Editing a minibinder against a gamma-butyrobetaine hydroxylase-like domain

The target was a gamma-butyrobetaine hydroxylase-like N-terminal domain-containing protein from Pseudoalteromonadaceae.

Target sequence: MYIVTKLHYHRKSKKLDIVFDDGLECSLTSEFLRTHSPSAQVQGHGTGMKLVLNKQHVAITKLEPVGHYAVRLSFDDGHNSGLYSWQYLRTLSTDHDTLWESYQQRVQEHNETEHTVPIKFVP

Starting binder, 65 residues: QAENEEFVRRMLSEYKARRDRTINGWVLERFSVDGPIIVIGLRRVSDGDTLIRIFNLEQLKRFLQ

Every structure and binding outcome here was predicted by computer, and none was measured.

The first mutant carried D47L and I54L. Think of it as a predicted downgrade to binding. On the binder's third strand, L54 kept the backbone hydrogen bond to target T5 and the contact with W86, but lost V4. Loop position 47 only grazed target R11 either way. Isoleucine's shape may suit the V4 patch better, and the start remained the working design.

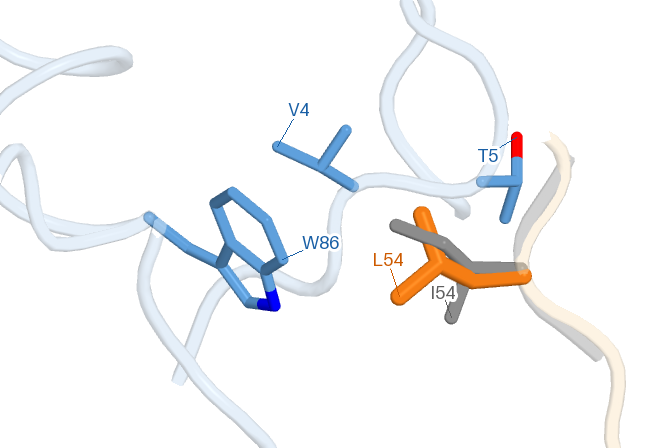
I54L beside target V4, T5 and W86, with the old side chain gray, the new one orange and the target blue. Throughout, dashed lines are the polar contacts of just the one model drawn; the text counts only contacts that most of the models share.

In silico, R43Y with T50Q raised affinity. Position 43, on the second strand, had no lasting target contact in either form. On the third strand, Q50 kept threonine's backbone pairing with target Y9 and its contact with L63, and added hydrogen bonds to the backbone of T61 and L63. Glutamine's longer reach and amide tip plausibly explain the gain. This became the working design.

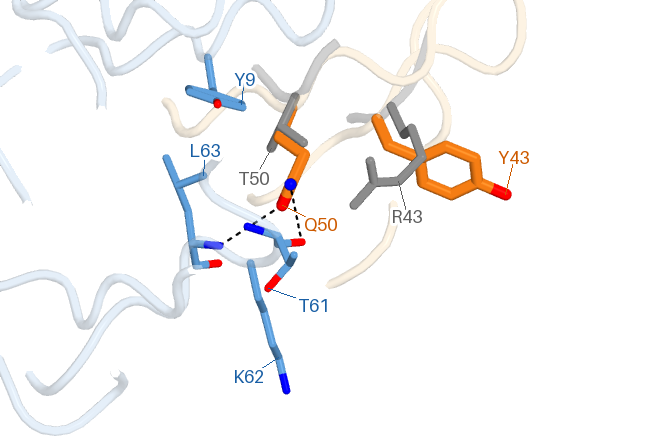
T50Q and R43Y, with target Y9, T61, K62 and L63.

With D47N and D49E, the mutant was predicted to fall far behind the working design, and was dropped. The third strand's D49 had nestled against target H8 and H10, hydrogen bonding to H8 and the R11 backbone. E49 bonded to both histidines but lost the R11 bond and the snug fit against H8. Since the charge was unchanged, the extra length may have been the trouble. N47 still only brushed R11.

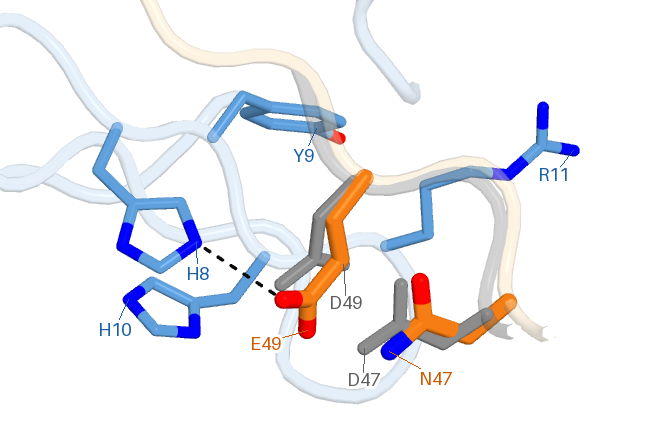
D49E and D47N, with target H8, Y9, H10 and R11.

Once Q50A and L51H were present, the modelled hold loosened, so neither was kept. Alanine preserved the backbone pairing with target Y9 but gave up everything glutamine did at T61 and L63. Next door, H51 lay against target K6 and H8 as leucine had. Binder R53 also came close to the like-charged target K6, a possible further cost.

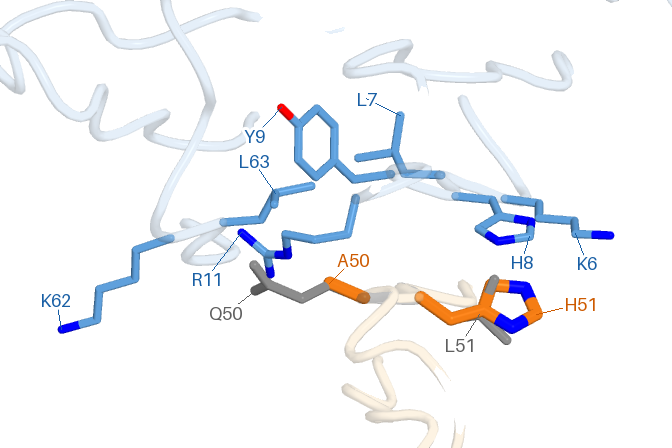
Q50A and L51H, with target K6 through Y9, R11, K62 and L63.

Think of Y15L with R19P as a predicted upgrade, which became the working design. Position 15 sat in the binder's first helix and 19 in a loop, neither in steady touch with the target before or after. The contacts don't explain this result.

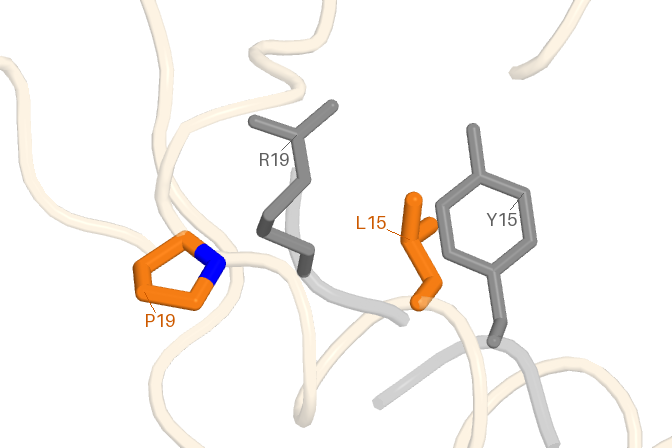
Y15L and R19P, with no target residue near enough to draw.

In silico, L51E with I52Y lowered affinity sharply, and the mutant was set aside. E51 looked attractive, adding a salt bridge to target K6 and a hydrogen bond to H8. Its strand neighbor I52, though, had fitted against the greasy target trio L7, L63 and P65. Tyrosine kept the backbone bond to L7 but no longer nestled against it, and may have been too bulky.

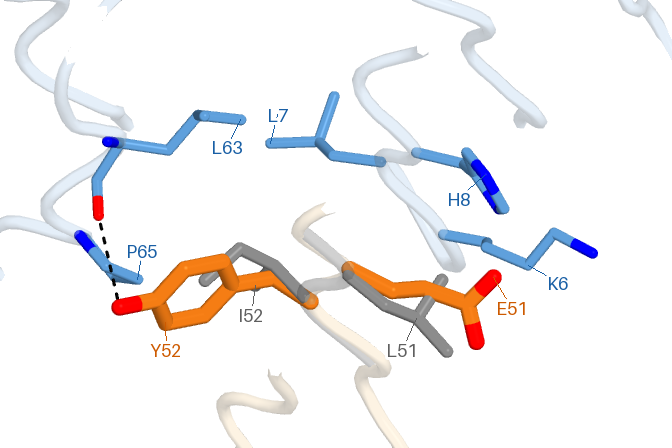
I52Y and L51E, with target K6, L7, H8, L63 and P65.

Given D47Y and D49V, the working design stayed by far the better predicted binder. The mutant could not be placed reliably on the target. Valine cannot make aspartate's side-chain hydrogen bonds to target H8 and R11, a likely cause, though the tyrosine in the loop may have contributed.

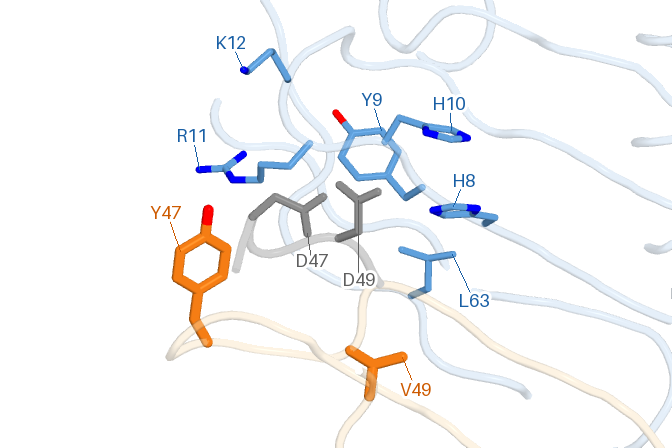
D49V and D47Y laid onto the earlier pose, near target H8 through K12 and L63.

With I37A and I52L in place, the computed grip weakened, and both were discarded. On the second strand, A37 lost isoleucine's contact with target H68. L52 still met target L7 and P65 but no longer L63. Either loss could matter, and the second suggests that even a shifted methyl group changes the fit.

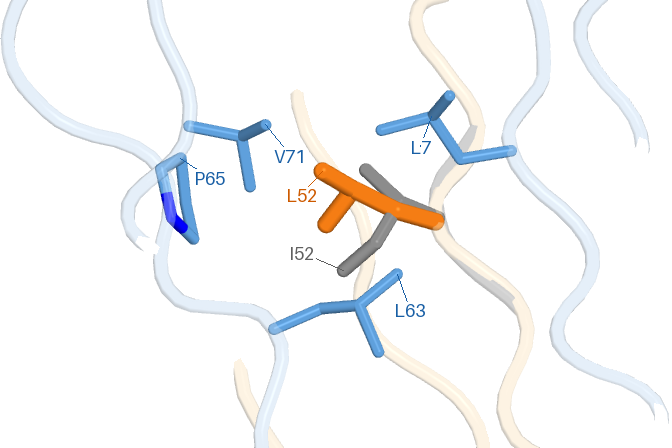
I52L among target L7, L63, P65 and V71.

Think of R30K with D49Y as a large predicted downgrade, not carried forward. On the first strand, R30 had been hydrogen bonding to the target's L63 backbone, while D49 held H8, H10 and R11. The mutant had no trustworthy pose to inspect, but a large ring seems a poor substitute for a compact carboxylate.

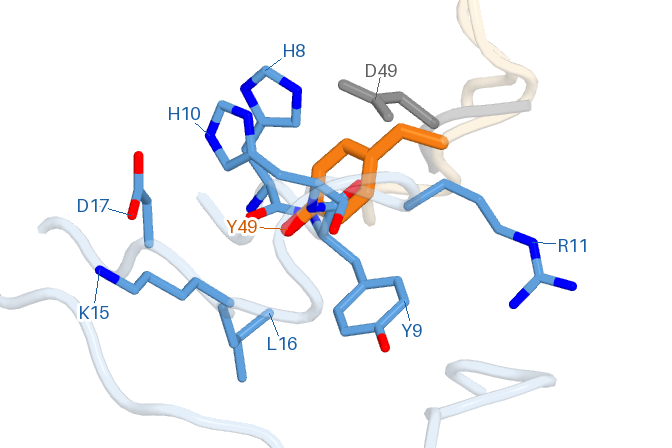
D49Y laid onto the earlier pose, near target H8 through R11 and K15 through D17.

In silico, D47Y with D49L cut affinity steeply and was also dropped. Again the binding mode was uncertain. Leucine roughly shares aspartate's shape but cannot hydrogen bond through its side chain, so shape alone seemed insufficient beside target H8 and R11, although D47Y again clouded the comparison.

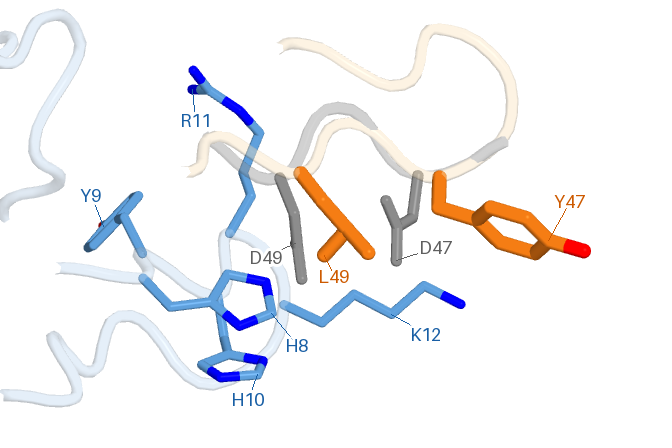
D49L and D47Y, with target H8 through K12.

With R30Q and F55L, the mutant was predicted to outperform the working design, and replaced it. Q30 traded arginine's bond to the target L63 backbone for a place against P65. Position 55, on the third strand, stayed off the interface. Binder V39 also picked up target H68, and I54 settled against W86. The sheet may have seated better overall, but neither edit can take sole credit.

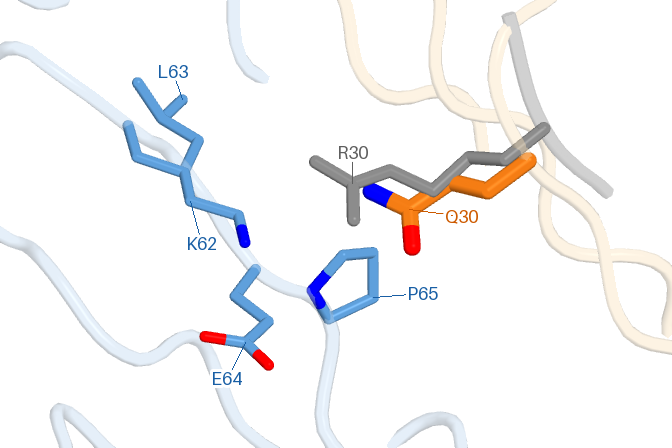
R30Q, with target K62, L63, E64 and P65.

Once Q30V and R44H were in, the predicted hold slackened, and the working design stood. Valine lost the contact with target P65, perhaps for lack of reach, although binder F31 now touched it. On the second strand, H44 lost arginine's faint contact with target H8, and the binder's loop residue W26 left H8 too.

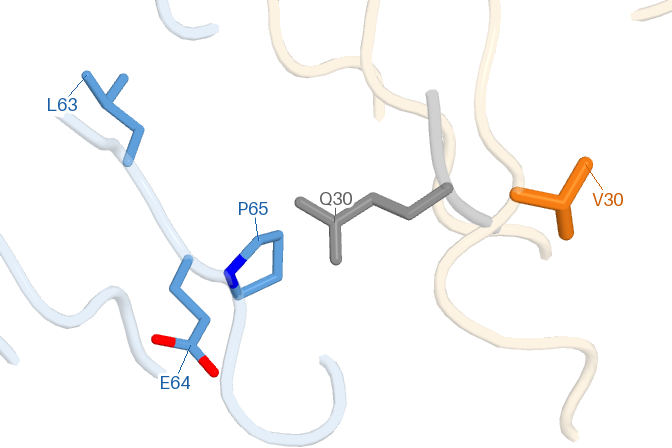
Q30V, with target L63, E64 and P65.

Think of Q50E with I52K as a predicted downgrade, so neither stayed. E50 gained a salt bridge to target R11 but lost the bonds to the T61 and L63 backbone. Unlike glutamine, charged glutamate has no side-chain hydrogen to donate. K52 put a charge in a greasy spot and lost the close fit with target L7. Binder Q30, V39 and I54 also came away from target P65, H68 and W86, respectively.

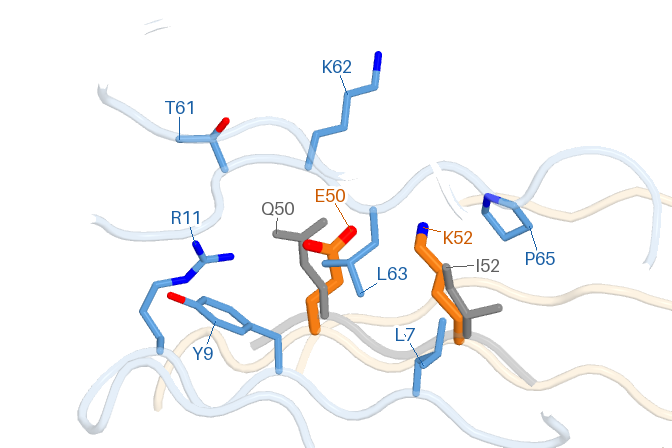
Q50E and I52K, with target L7, Y9, R11, T61 through L63 and P65.

In silico, L51F with I52F reduced affinity greatly, and was rejected. Both rings kept their predecessors' target partners, K6 and H8 for 51 and L7, L63 and P65 for 52. Elsewhere, binder R53 gained a bond to the target's T5 backbone, but W26 left target H8, Q30 left P65 and D34 lost its hydrogen bond to H68. The extra bulk may have propped the surfaces apart.

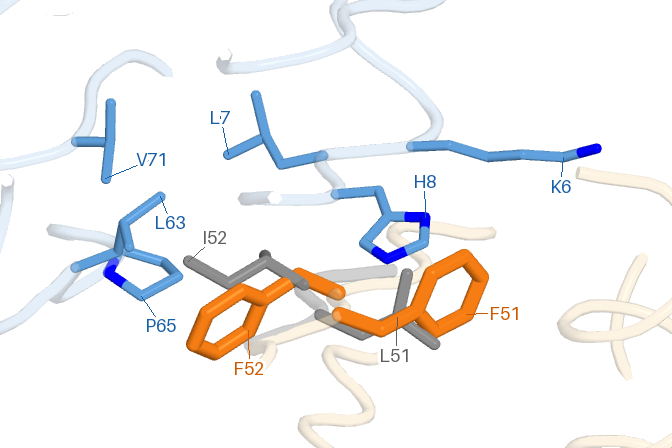
I52F and L51F, with target K6, L7, H8, L63, P65 and V71.

Given D49E and R53N, the working design remained the better predicted binder. Glutamate kept a hydrogen bond to target H8 and a contact with H10, but again missed the R11 backbone. Further along the strand, R53 had lain against target K6, whereas the shorter asparagine only skimmed T5 and K6.

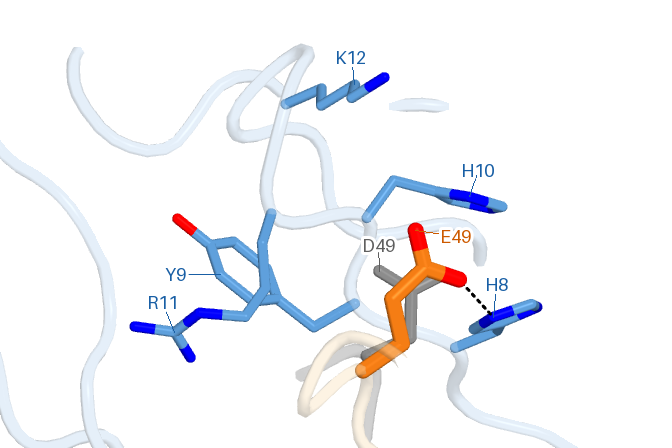
D49E, with target H8 through K12.

With D49N and Q50D present, the modelled hold loosened greatly, and the mutant was left behind. The pose shifted, with the strand apparently slipping by one residue. D50 took over D49's old contacts at target H8, H10 and R11, L51 inherited the pairing with Y9, and N49 hardly reached R11. Binder Q30 and D34 lost target P65 and H68. The site seemed to favor aspartate enough to pull the strand out of register.

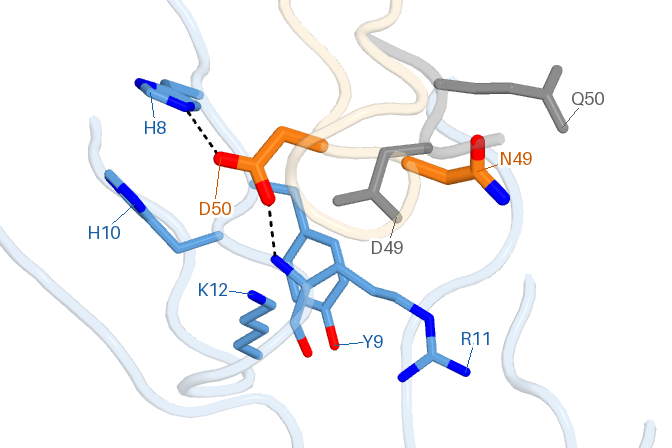
Q50D and D49N near target H8 through K12, with the old binder laid onto the new pose.

Think of D34Y with G48E as a major predicted downgrade, and one that was not kept. On the first strand, Y34 still touched target H68 but lacked aspartate's hydrogen bond to it. Where G48 had only grazed target R11, E48 paired with its backbone. Neighboring D49, however, lost its own R11 bond and its contact with H10, and W26 left target H8. The new bond may have come at the expense of better ones.

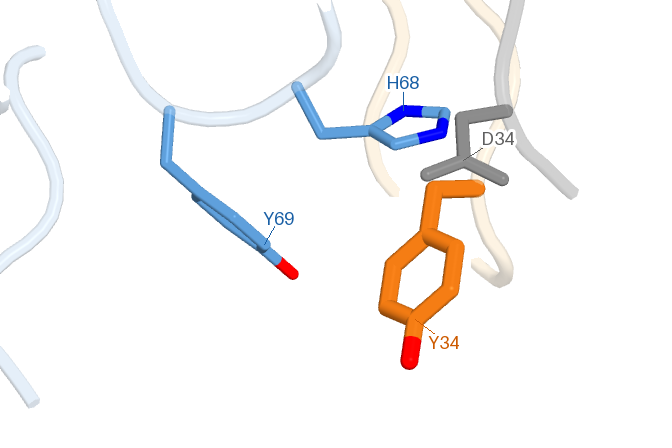
D34Y near target H68 and Y69, with the old binder laid onto the new pose.

In silico, D49Y with R53T lowered affinity severely, leaving the working design unchanged. The edits replaced the residues holding target H8, H10, R11 and K6, and no dependable pose emerged. The earlier D49Y mutant fared the same with a different partner edit, which points toward position 49.

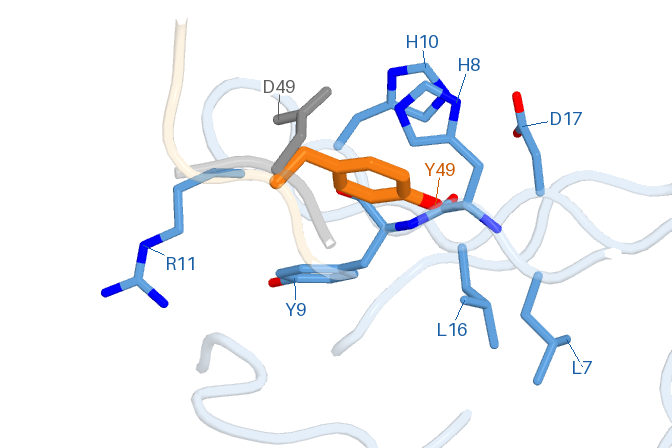
D49Y laid onto the earlier pose, near target L7 through R11, L16 and D17.

The best design overall carried Y15L, R19P, R30Q, R43Y, T50Q and F55L. It was predicted to bind far better than the start, with a confidently modelled interface.

Final binder: QAENEEFVRRMLSELKARPDRTINGWVLEQFSVDGPIIVIGLYRVSDGDQLIRILNLEQLKRFLQ

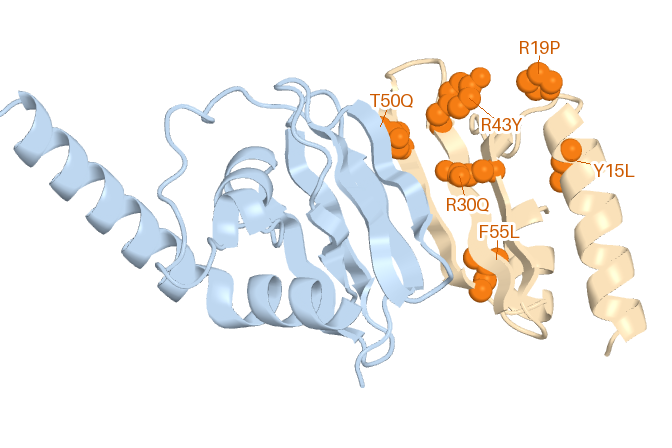
The final complex, with the target pale blue, the binder pale orange and the changed side chains as orange spheres.

Against this target, the predictions favor a binder strand running from 49 to 54, paired by its backbone with target T5, L7 and Y9. Edits came in pairs, so individual preferences are inferences. The clearest is aspartate at 49, short and charged, to engage target H8, H10 and the R11 backbone. Position 50 favors glutamine, whose amide reaches the target's T61 and L63 backbone. Isoleucine suits 52, against target L7, L63 and P65, and 54, against V4, T5 and W86. Between them, L51 covers target K6 and H8, and R53 lies along K6.

Around that strand, the predictions favor Q30 and V39 on target P65, W26 on H8, and a hydrogen-bonding D34 with the hydrophobic I37 and V39 around H68. They argue against replacing D49 even conservatively, putting rings or a charge at 52, and chasing new salt bridges at the expense of the existing fit.